# Designing an antibody Fv against a Sphingobacteriaceae HTH cro/C1-type domain-containing protein

Target (residues given without a prefix): MAVHQGDIIERVIRRQGHSLTDLAKLTGVNRRSIYNWFLQPKLKPENIIKIGQAIHHDFSVEFPAQFVPEDFIVPEKPAMVKEETFDAWKEKYIDLLERYNLLLRIANGEVQVPAMHLKSENSASDLIAGS

Starting Fv (heavy chain H: and light chain L:, each numbered sequentially): VH: EVQLQESGPSLVKPSQTLSLTCSVTGDSITDYEWNWIRKFPGNKLEYMGYITMTGLTEYNPSLKSRISITRDTSKNQYYLQLNSVTTEDTATYYCARNDEDDYMQYWGQGTTLTVSS VL: DVLMTQTPLSLPVSLGDQASISCRSSQSLVYSDGNNNLEWYLQKPGQSPKLLIYKATNRLSGVPDRFSGSGSGTDFTLKISRVEAEDLGVYYCFQRRHTPFTFGAGTKLELK

Modelled complex:
Amino acid sequence: MAVHQGDIIERVIRRQGHSLTDLAKLTGVNRRSIYNWFLQPKLKPENIIKIGQAIHHDFSVEFPAQFVPEDFIVPEKPAMVKEETFDAWKEKYIDLLERYNLLLRIANGEVQVPAMHLKSENSASDLIAGS
Amino acid sequence: EVQLQESGPSLVKPSQTLSLTCSVTGDSITDYEWNWIRKFPGNKLEYMGYITMTGLTEYNPSLKSRISITRDTSKNQYYLQLNSVTTEDTATYYCARNDEDDYMQYWGQGTTLTVSS
Amino acid sequence: DVLMTQTPLSLPVSLGDQASISCRSSQSLVYSDGNNNLEWYLQKPGQSPKLLIYKATNRLSGVPDRFSGSGSGTDFTLKISRVEAEDLGVYYCFQRRHTPFTFGAGTKLELK
């Protein structure tokens, strides 16, 4: 049987206990768009990455030919500068350098991914429950 | 407004298969999530499982070897099948649909099924 | 499975009393958005269960404001500020944070 990406993604989401309304809020789309994703046998890779980042799940486990674990690391957005300390800026700078190095490795063909960033091993789903 | 109605036998013998139908009017079975819940004597509720708008099913692991939830989109119905029943399966069975925010807002009236020799 | 423990199992009241029902879960119900995936249902005699509260604290439209939900993590409470006759029945907490979804054992609200 042909692989149906939408079915696989829906099963992961449902088994992890995510509601579609909550997923819609996390991904910034409406609930109907998520339903439409589940009906598609092939999704755009950016949508799979968006879902995986939102639920903290590494879909390279399900789709290893398309993704690496680094695709599902959530990039940190710089905070608005108001009362940030020097140490906070130093940590952000270090993090940016690490993400840049990952992108250089991708561009050099060491990792085959369409995009992304950074942060090493977020285990799939489990770490978000601690938040 | 969506309406759900359970139907099926009121009595089943031990070791047989229980089969229930939820008939749906007012909305399509191909939208939302469609649940089965049962209430035991003594008022304990158990969530049994569901079938999604895409036809994917998830079951309570306590029932996984015995339960099947299916649908017929042409009849706008979904079904519960529970194999190898015992007297402990005596309960009132409810079908229920999630609302657009994924909460079980719409319930059938329930059908009481007794498992007895 | 997440065990949901309700107390008390029976709550006799007089009309106009305040009622308080506790629900404790064996695991945290906090979702990544900070909300708690905890619901409260009422089943009146001869009726199907009806949703009252979702996300631990939000009343469903049409539910009177004498009902309030509170709590976070593993400890949740439903309060009824002034019990009316139509409030009698069995109250259930329900979690949908972890599969399989589970109900509490129920609290029967009944007249003294």

None of these binders has been made or assayed, so all structures and binding effects are computed predictions.

## Round 1

H:Thr52, in CDR-H2, hydrogen-bonds to Glu10 and rests against both Glu10 and Arg14. With the starting design as the reference, what does H:Thr52Ser do?

Prediction: The variant is predicted to bind more weakly, and no reliable pose emerges. Serine keeps the hydroxyl but lacks threonine's methyl group, which probably supplies packing and helps aim the hydrogen bond.

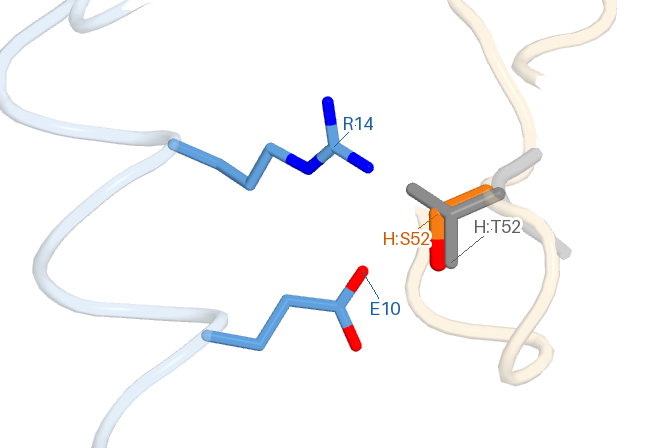
H:Thr52Ser beside Glu10 and Arg14, with the old side chain in gray, the new one in orange and target residues in blue. Throughout, dashed lines are the polar contacts of just the one model drawn; the text follows the consensus of the predictions, so the two can differ.

## Round 2

L:Arg97, in CDR-L3, only grazes Gln16 and Gly17. How does L:Arg97Asn compare?

Prediction: Predicted binding is essentially unchanged, and the reference stays. Asparagine still brushes Gln16. Elsewhere, H:Glu58 gains packing with Arg14 and L:Phe101 with Gly17, while H:Thr52 loses its packing with Glu10. Such a peripheral position seems to need little from arginine's charge or length.

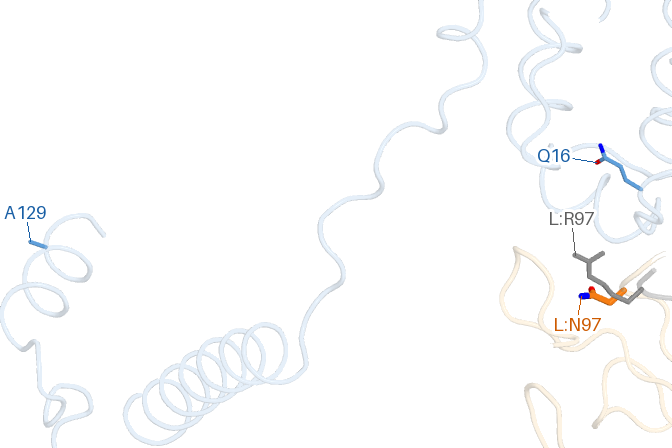
L:Arg97Asn with Gln16 and Ala129.

## Round 3

H:Glu33, in CDR-H1, lies against Arg14 and forms salt bridges with Arg14 and Arg31. What follows from H:Glu33Gly?

Prediction: The substitution is disfavored by the calculation, which finds no dependable placement for the binder. Glycine has no side chain, so the arginines presumably lose both a countercharge and a surface to lean on.

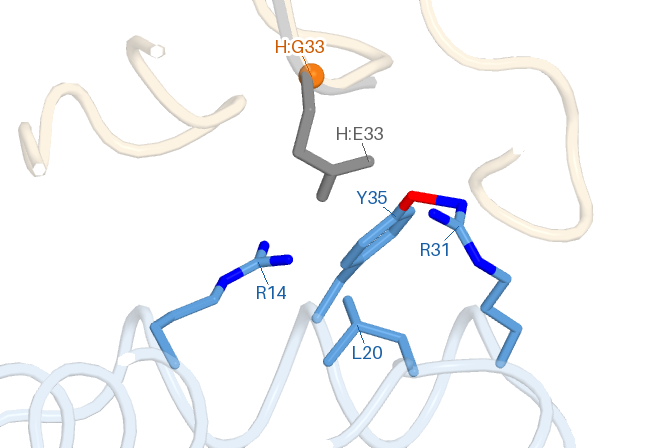
H:Glu33Gly with Arg14, Leu20, Arg31 and Tyr35.

## Round 4

H:Asp101, in CDR-H3, makes only glancing contact with Thr21. What is the effect of H:Asp101Gly?

Prediction: The calculation rates the two about equally, so aspartate is retained. Glycine also skims Thr21. L:Arg97 gains a hydrogen bond to the Gln16 backbone, and L:Tyr31 loses its packing with Leu26. This carboxylate has no salt-bridge partner on the target, which may be why it is dispensable.

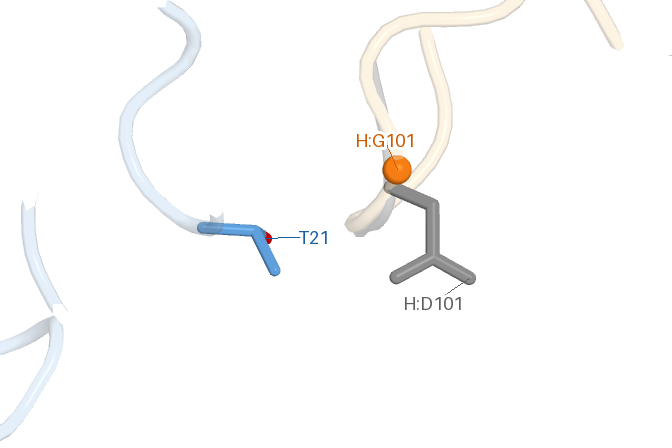
H:Asp101Gly near Thr21.

## Round 5

H:Tyr50, in CDR-H2, lies against Arg14. How does H:Tyr50Trp fare?

Prediction: The variant is predicted to bind more tightly and becomes the reference. Tryptophan meets the same arginine, while H:Thr52 no longer packs against Glu10. With no new partner to explain the gain, a plausible cause is the broader, electron-rich indole ring, which suits both arginine's aliphatic stem and its positive charge.

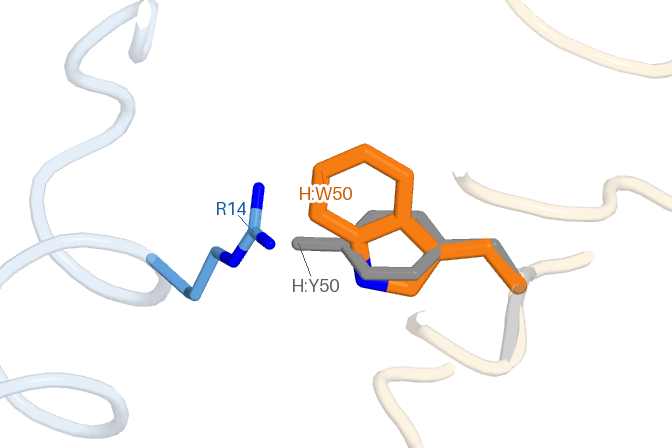
H:Tyr50Trp beside Arg14.

## Round 6

With H:Trp50 in place, H:Thr52 hydrogen-bonds to Glu10 and touches Arg14. What does H:Thr52Ser do in this setting?

Prediction: Predicted binding is much weaker, again without a trustworthy pose. Serine has now fallen short in both backgrounds, which suggests that this site needs threonine's branched shape as well as its hydroxyl.

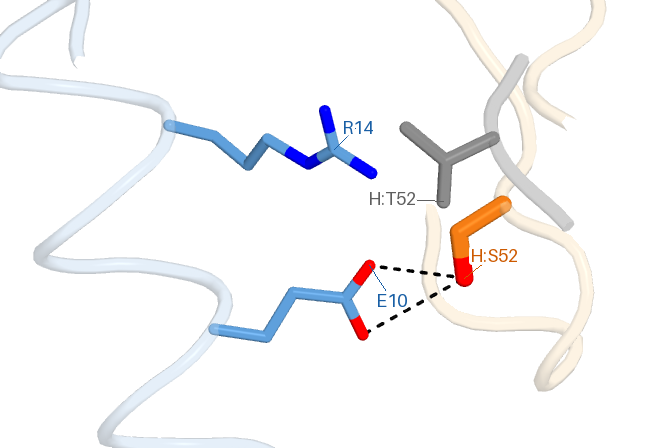
H:Thr52Ser with Glu10 and Arg14.

## Round 7

H:Asp102, in CDR-H3, hydrogen-bonds to the Ser19 and Thr21 side chains and the Leu20 and Thr21 backbone, and forms a salt bridge with Arg31. What happens with H:Asp102His?

Prediction: This is a far poorer predicted binder, and its position on the target is uncertain. A compact carboxylate can accept hydrogen bonds from several directions while pairing with arginine. Histidine, bulkier and lacking the negative charge, probably cannot do both.

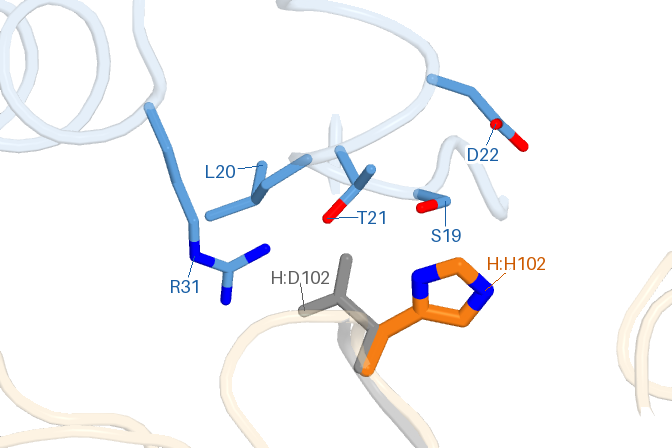
H:Asp102His among Ser19, Leu20, Thr21, Asp22 and Arg31.

## Round 8

L:Asp33, in CDR-L1, sits close to Asp22, another negative residue. How does L:Asp33Ser affect the complex?

Prediction: The variant is predicted to bind more weakly. Serine hydrogen-bonds to Asp22, but the binder shifts. H:Thr52 regains packing with Glu10 and H:Asp101 hydrogen-bonds to Thr21, while H:Glu33 loses its salt bridge with Arg31 and H:Asp102 its bond to the Thr21 backbone. Those losses appear to outweigh the relief of local repulsion.

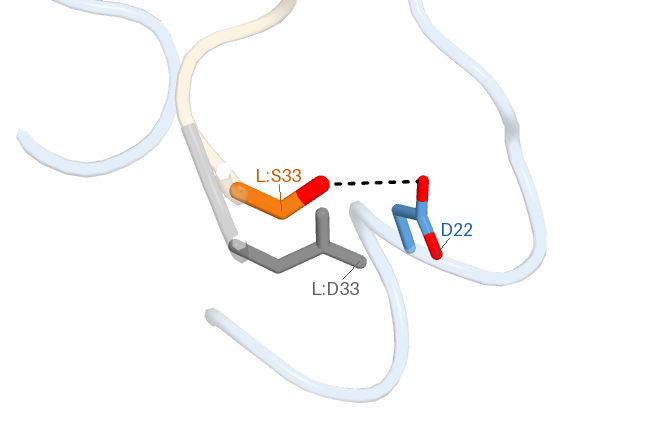
L:Asp33Ser next to Asp22.

## Round 9

H:Met53, in CDR-H2, rests on Tyr35. What does H:Met53Phe bring?

Prediction: Predicted binding is stronger, and the new reference carries H:Tyr50Trp/H:Met53Phe. Phenylalanine contacts Phe38 as well as Tyr35, and the H:Tyr32 backbone gains a hydrogen bond to Tyr35. A rigid, flat ring likely covers this aromatic patch on the helix better than flexible methionine does.

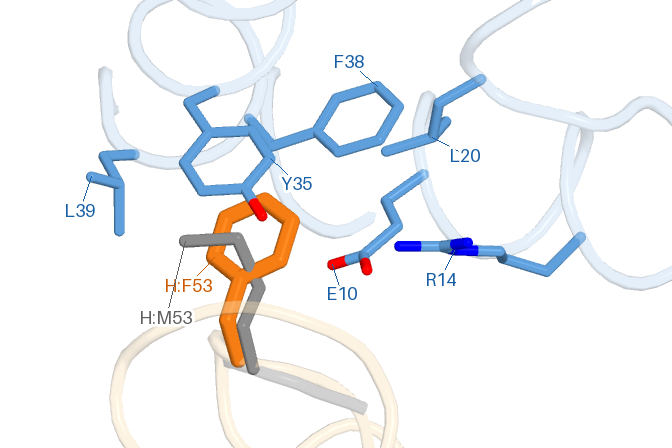
H:Met53Phe with nearby residues including Tyr35, Phe38 and Leu39.

## Round 10

L:Tyr31, in CDR-L1, hydrogen-bonds to His18 and lies across His18, Asp22 and Leu26. What is the result of L:Tyr31Leu?

Prediction: The leucine variant is a poorer predicted binder. It touches Gly17 and His18 but offers no side-chain hydrogen bond. L:Ser32 gains hydrogen bonds to the Ile55 backbone and His56, and packs against the latter. However, H:Asp102 loses its bonds to Thr21, and H:Tyr32 its bond to Tyr35. Tyrosine's reach and hydroxyl may help seat the whole Fv.

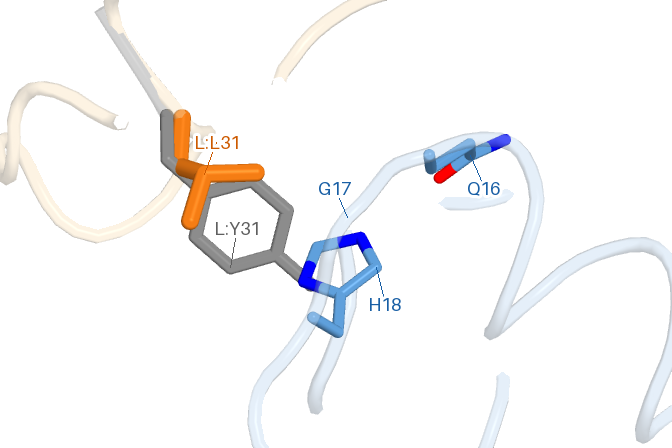
L:Tyr31Leu with Gln16, Gly17 and His18.

## Round 11

The reference still has L:Tyr31 against His18, Asp22 and Leu26. What about L:Tyr31Pro?

Prediction: The calculation strongly disfavors it. Proline keeps no consistent contact with the target. L:Ser32 meets His56 and L:Asn37 bonds to the Gly17 backbone, but H:Asp31 and H:Tyr32 lose contacts with Tyr35, and H:Asp102 loses its bond to the Thr21 backbone. Proline lacks tyrosine's reach and hydroxyl, and its constrained backbone may also reshape the loop.

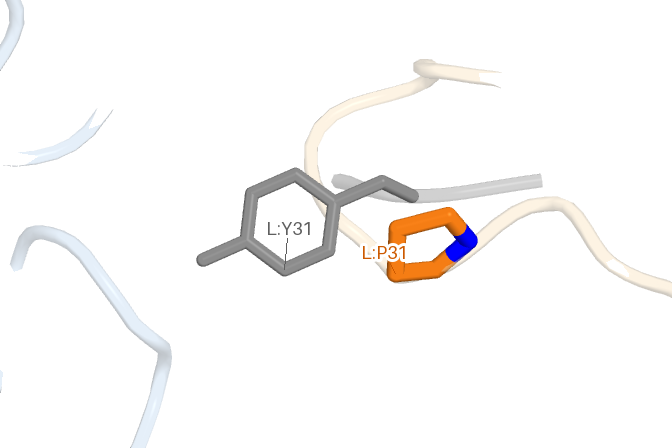
L:Tyr31Pro, with no target residue near enough to be drawn.

## Round 12

H:Leu56, in CDR-H2, nestles against Glu10, Arg11 and Arg14. How does H:Leu56Arg perform?

Prediction: It is predicted to bind much more weakly, with no convincing pose. Although arginine could in principle pair with Glu10, it would bring a positive charge beside Arg11 and Arg14, and repulsion is the likely problem.

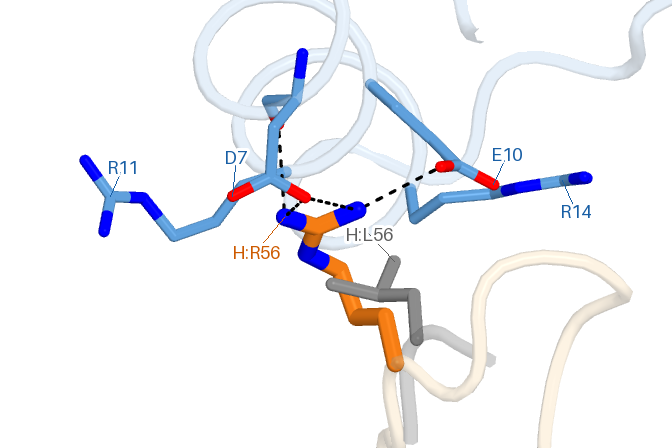
H:Leu56Arg with Asp7, Glu10, Arg11 and Arg14.

## Round 13

At the same site, where leucine touches Glu10, Arg11 and Arg14, what does H:Leu56Phe do?

Prediction: Predicted binding is about the same, so leucine stays. Phenylalanine contacts the same residues. Either nonpolar side chain can apparently cover the hydrocarbon stems of these charged residues, so extra size seems a less likely explanation than charge for the arginine result.

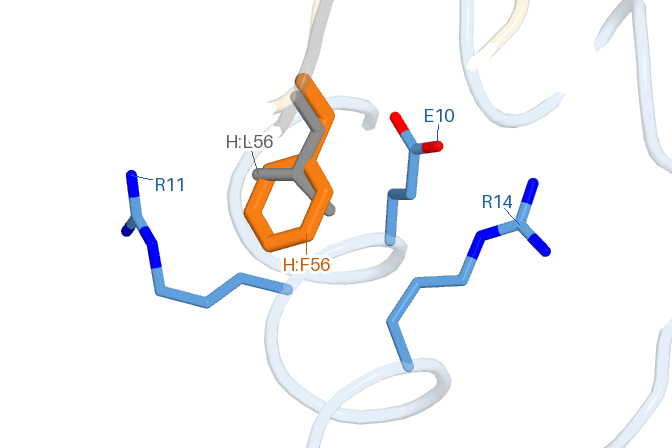
H:Leu56Phe against Glu10, Arg11 and Arg14.

## Round 14

L:Tyr31 hydrogen-bonds to His18 while also contacting Asp22 and Leu26. What comes of L:Tyr31Trp?

Prediction: Tryptophan gives a much poorer predicted binder, which the calculation cannot place with assurance. Aromatic character alone seems insufficient. Leucine, proline and tryptophan all lack a hydroxyl at the tip of a single ring, so the site probably depends on tyrosine's particular shape and hydrogen-bond geometry.

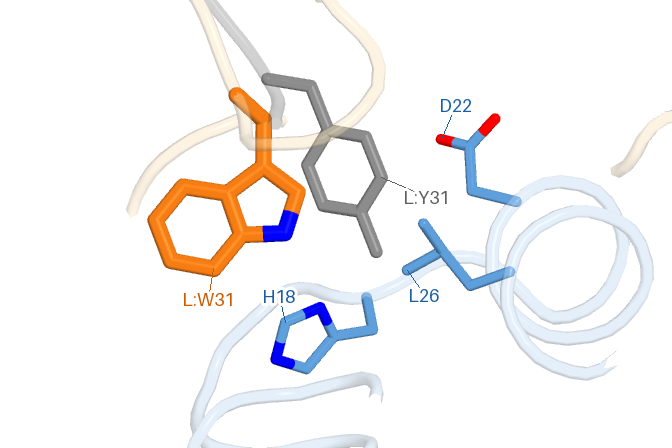
L:Tyr31Trp with His18, Asp22 and Leu26.

## Round 15

H:Thr54, in CDR-H2, both hydrogen-bonds to Glu10 and presses against it. What is the effect of H:Thr54Ser?

Prediction: The substitution is favored by the calculation and is carried forward. Serine keeps the hydrogen bond and gives up the packing, so the contacts alone do not explain the gain. Removing the methyl may ease crowding here, whereas at H:Thr52 the same group appears useful.

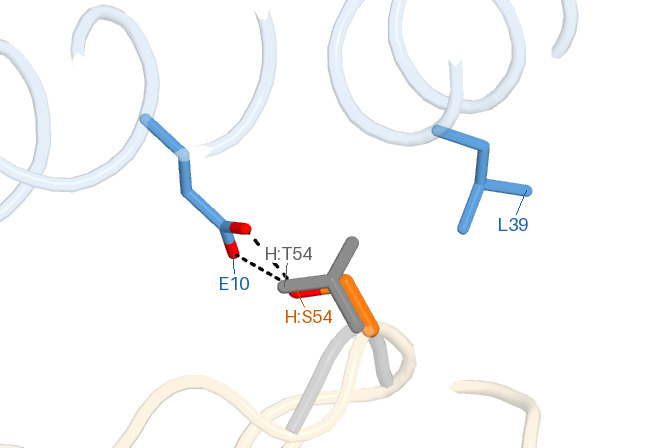
H:Thr54Ser with Glu10 and Leu39.

## The final design

The best design carries H:Tyr50Trp/H:Met53Phe/H:Thr54Ser, all in CDR-H2. It is predicted to bind far more tightly than the starting Fv, although confidence in its modelled interface is only moderate.

Final sequence: VH: EVQLQESGPSLVKPSQTLSLTCSVTGDSITDYEWNWIRKFPGNKLEYMGWITFSGLTEYNPSLKSRISITRDTSKNQYYLQLNSVTTEDTATYYCARNDEDDYMQYWGQGTTLTVSS VL: DVLMTQTPLSLPVSLGDQASISCRSSQSLVYSDGNNNLEWYLQKPGQSPKLLIYKATNRLSGVPDRFSGSGSGTDFTLKISRVEAEDLGVYYCFQRRHTPFTFGAGTKLELK

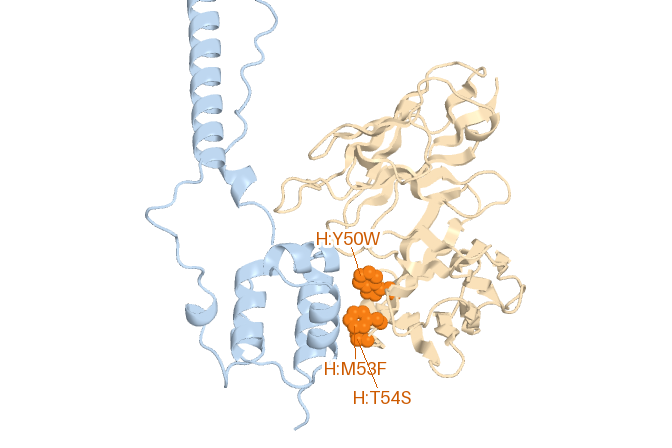
The final complex, with the target in pale blue, the binder in pale orange and the side chains that differ from the start as orange spheres.

## What this target wants from a binder

The predictions favor acidic side chains facing the target's arginines: H:Glu33 for Arg14 and Arg31, and the compact H:Asp102 for Arg31 and the hydrogen-bond donors from Ser19 to Thr21. H:Glu58 pairs with Arg11 and Arg15, and L:Lys55 with Asp22, though neither was varied.

They also favor aromatic rings matched to their sites: H:Trp50 against Arg14, H:Phe53 on Tyr35, Phe38 and Leu39, and specifically L:Tyr31 at His18. Glu10 is best served by hydroxyls from H:Thr52 and H:Ser54. Beside them, H:Leu56 provides a nonpolar surface that phenylalanine can also supply. The lightly engaged H:Asp101 and L:Arg97 tolerate the replacements tried.

The calculations argue against placing positive charge beside Arg11 and Arg14, removing the carboxylate of H:Glu33 or H:Asp102, trimming H:Thr52, or replacing L:Tyr31. They also caution against judging a contact in isolation: L:Asp33Ser turns an apparent repulsion into a hydrogen bond, yet the pose shifts and predicted binding is weaker.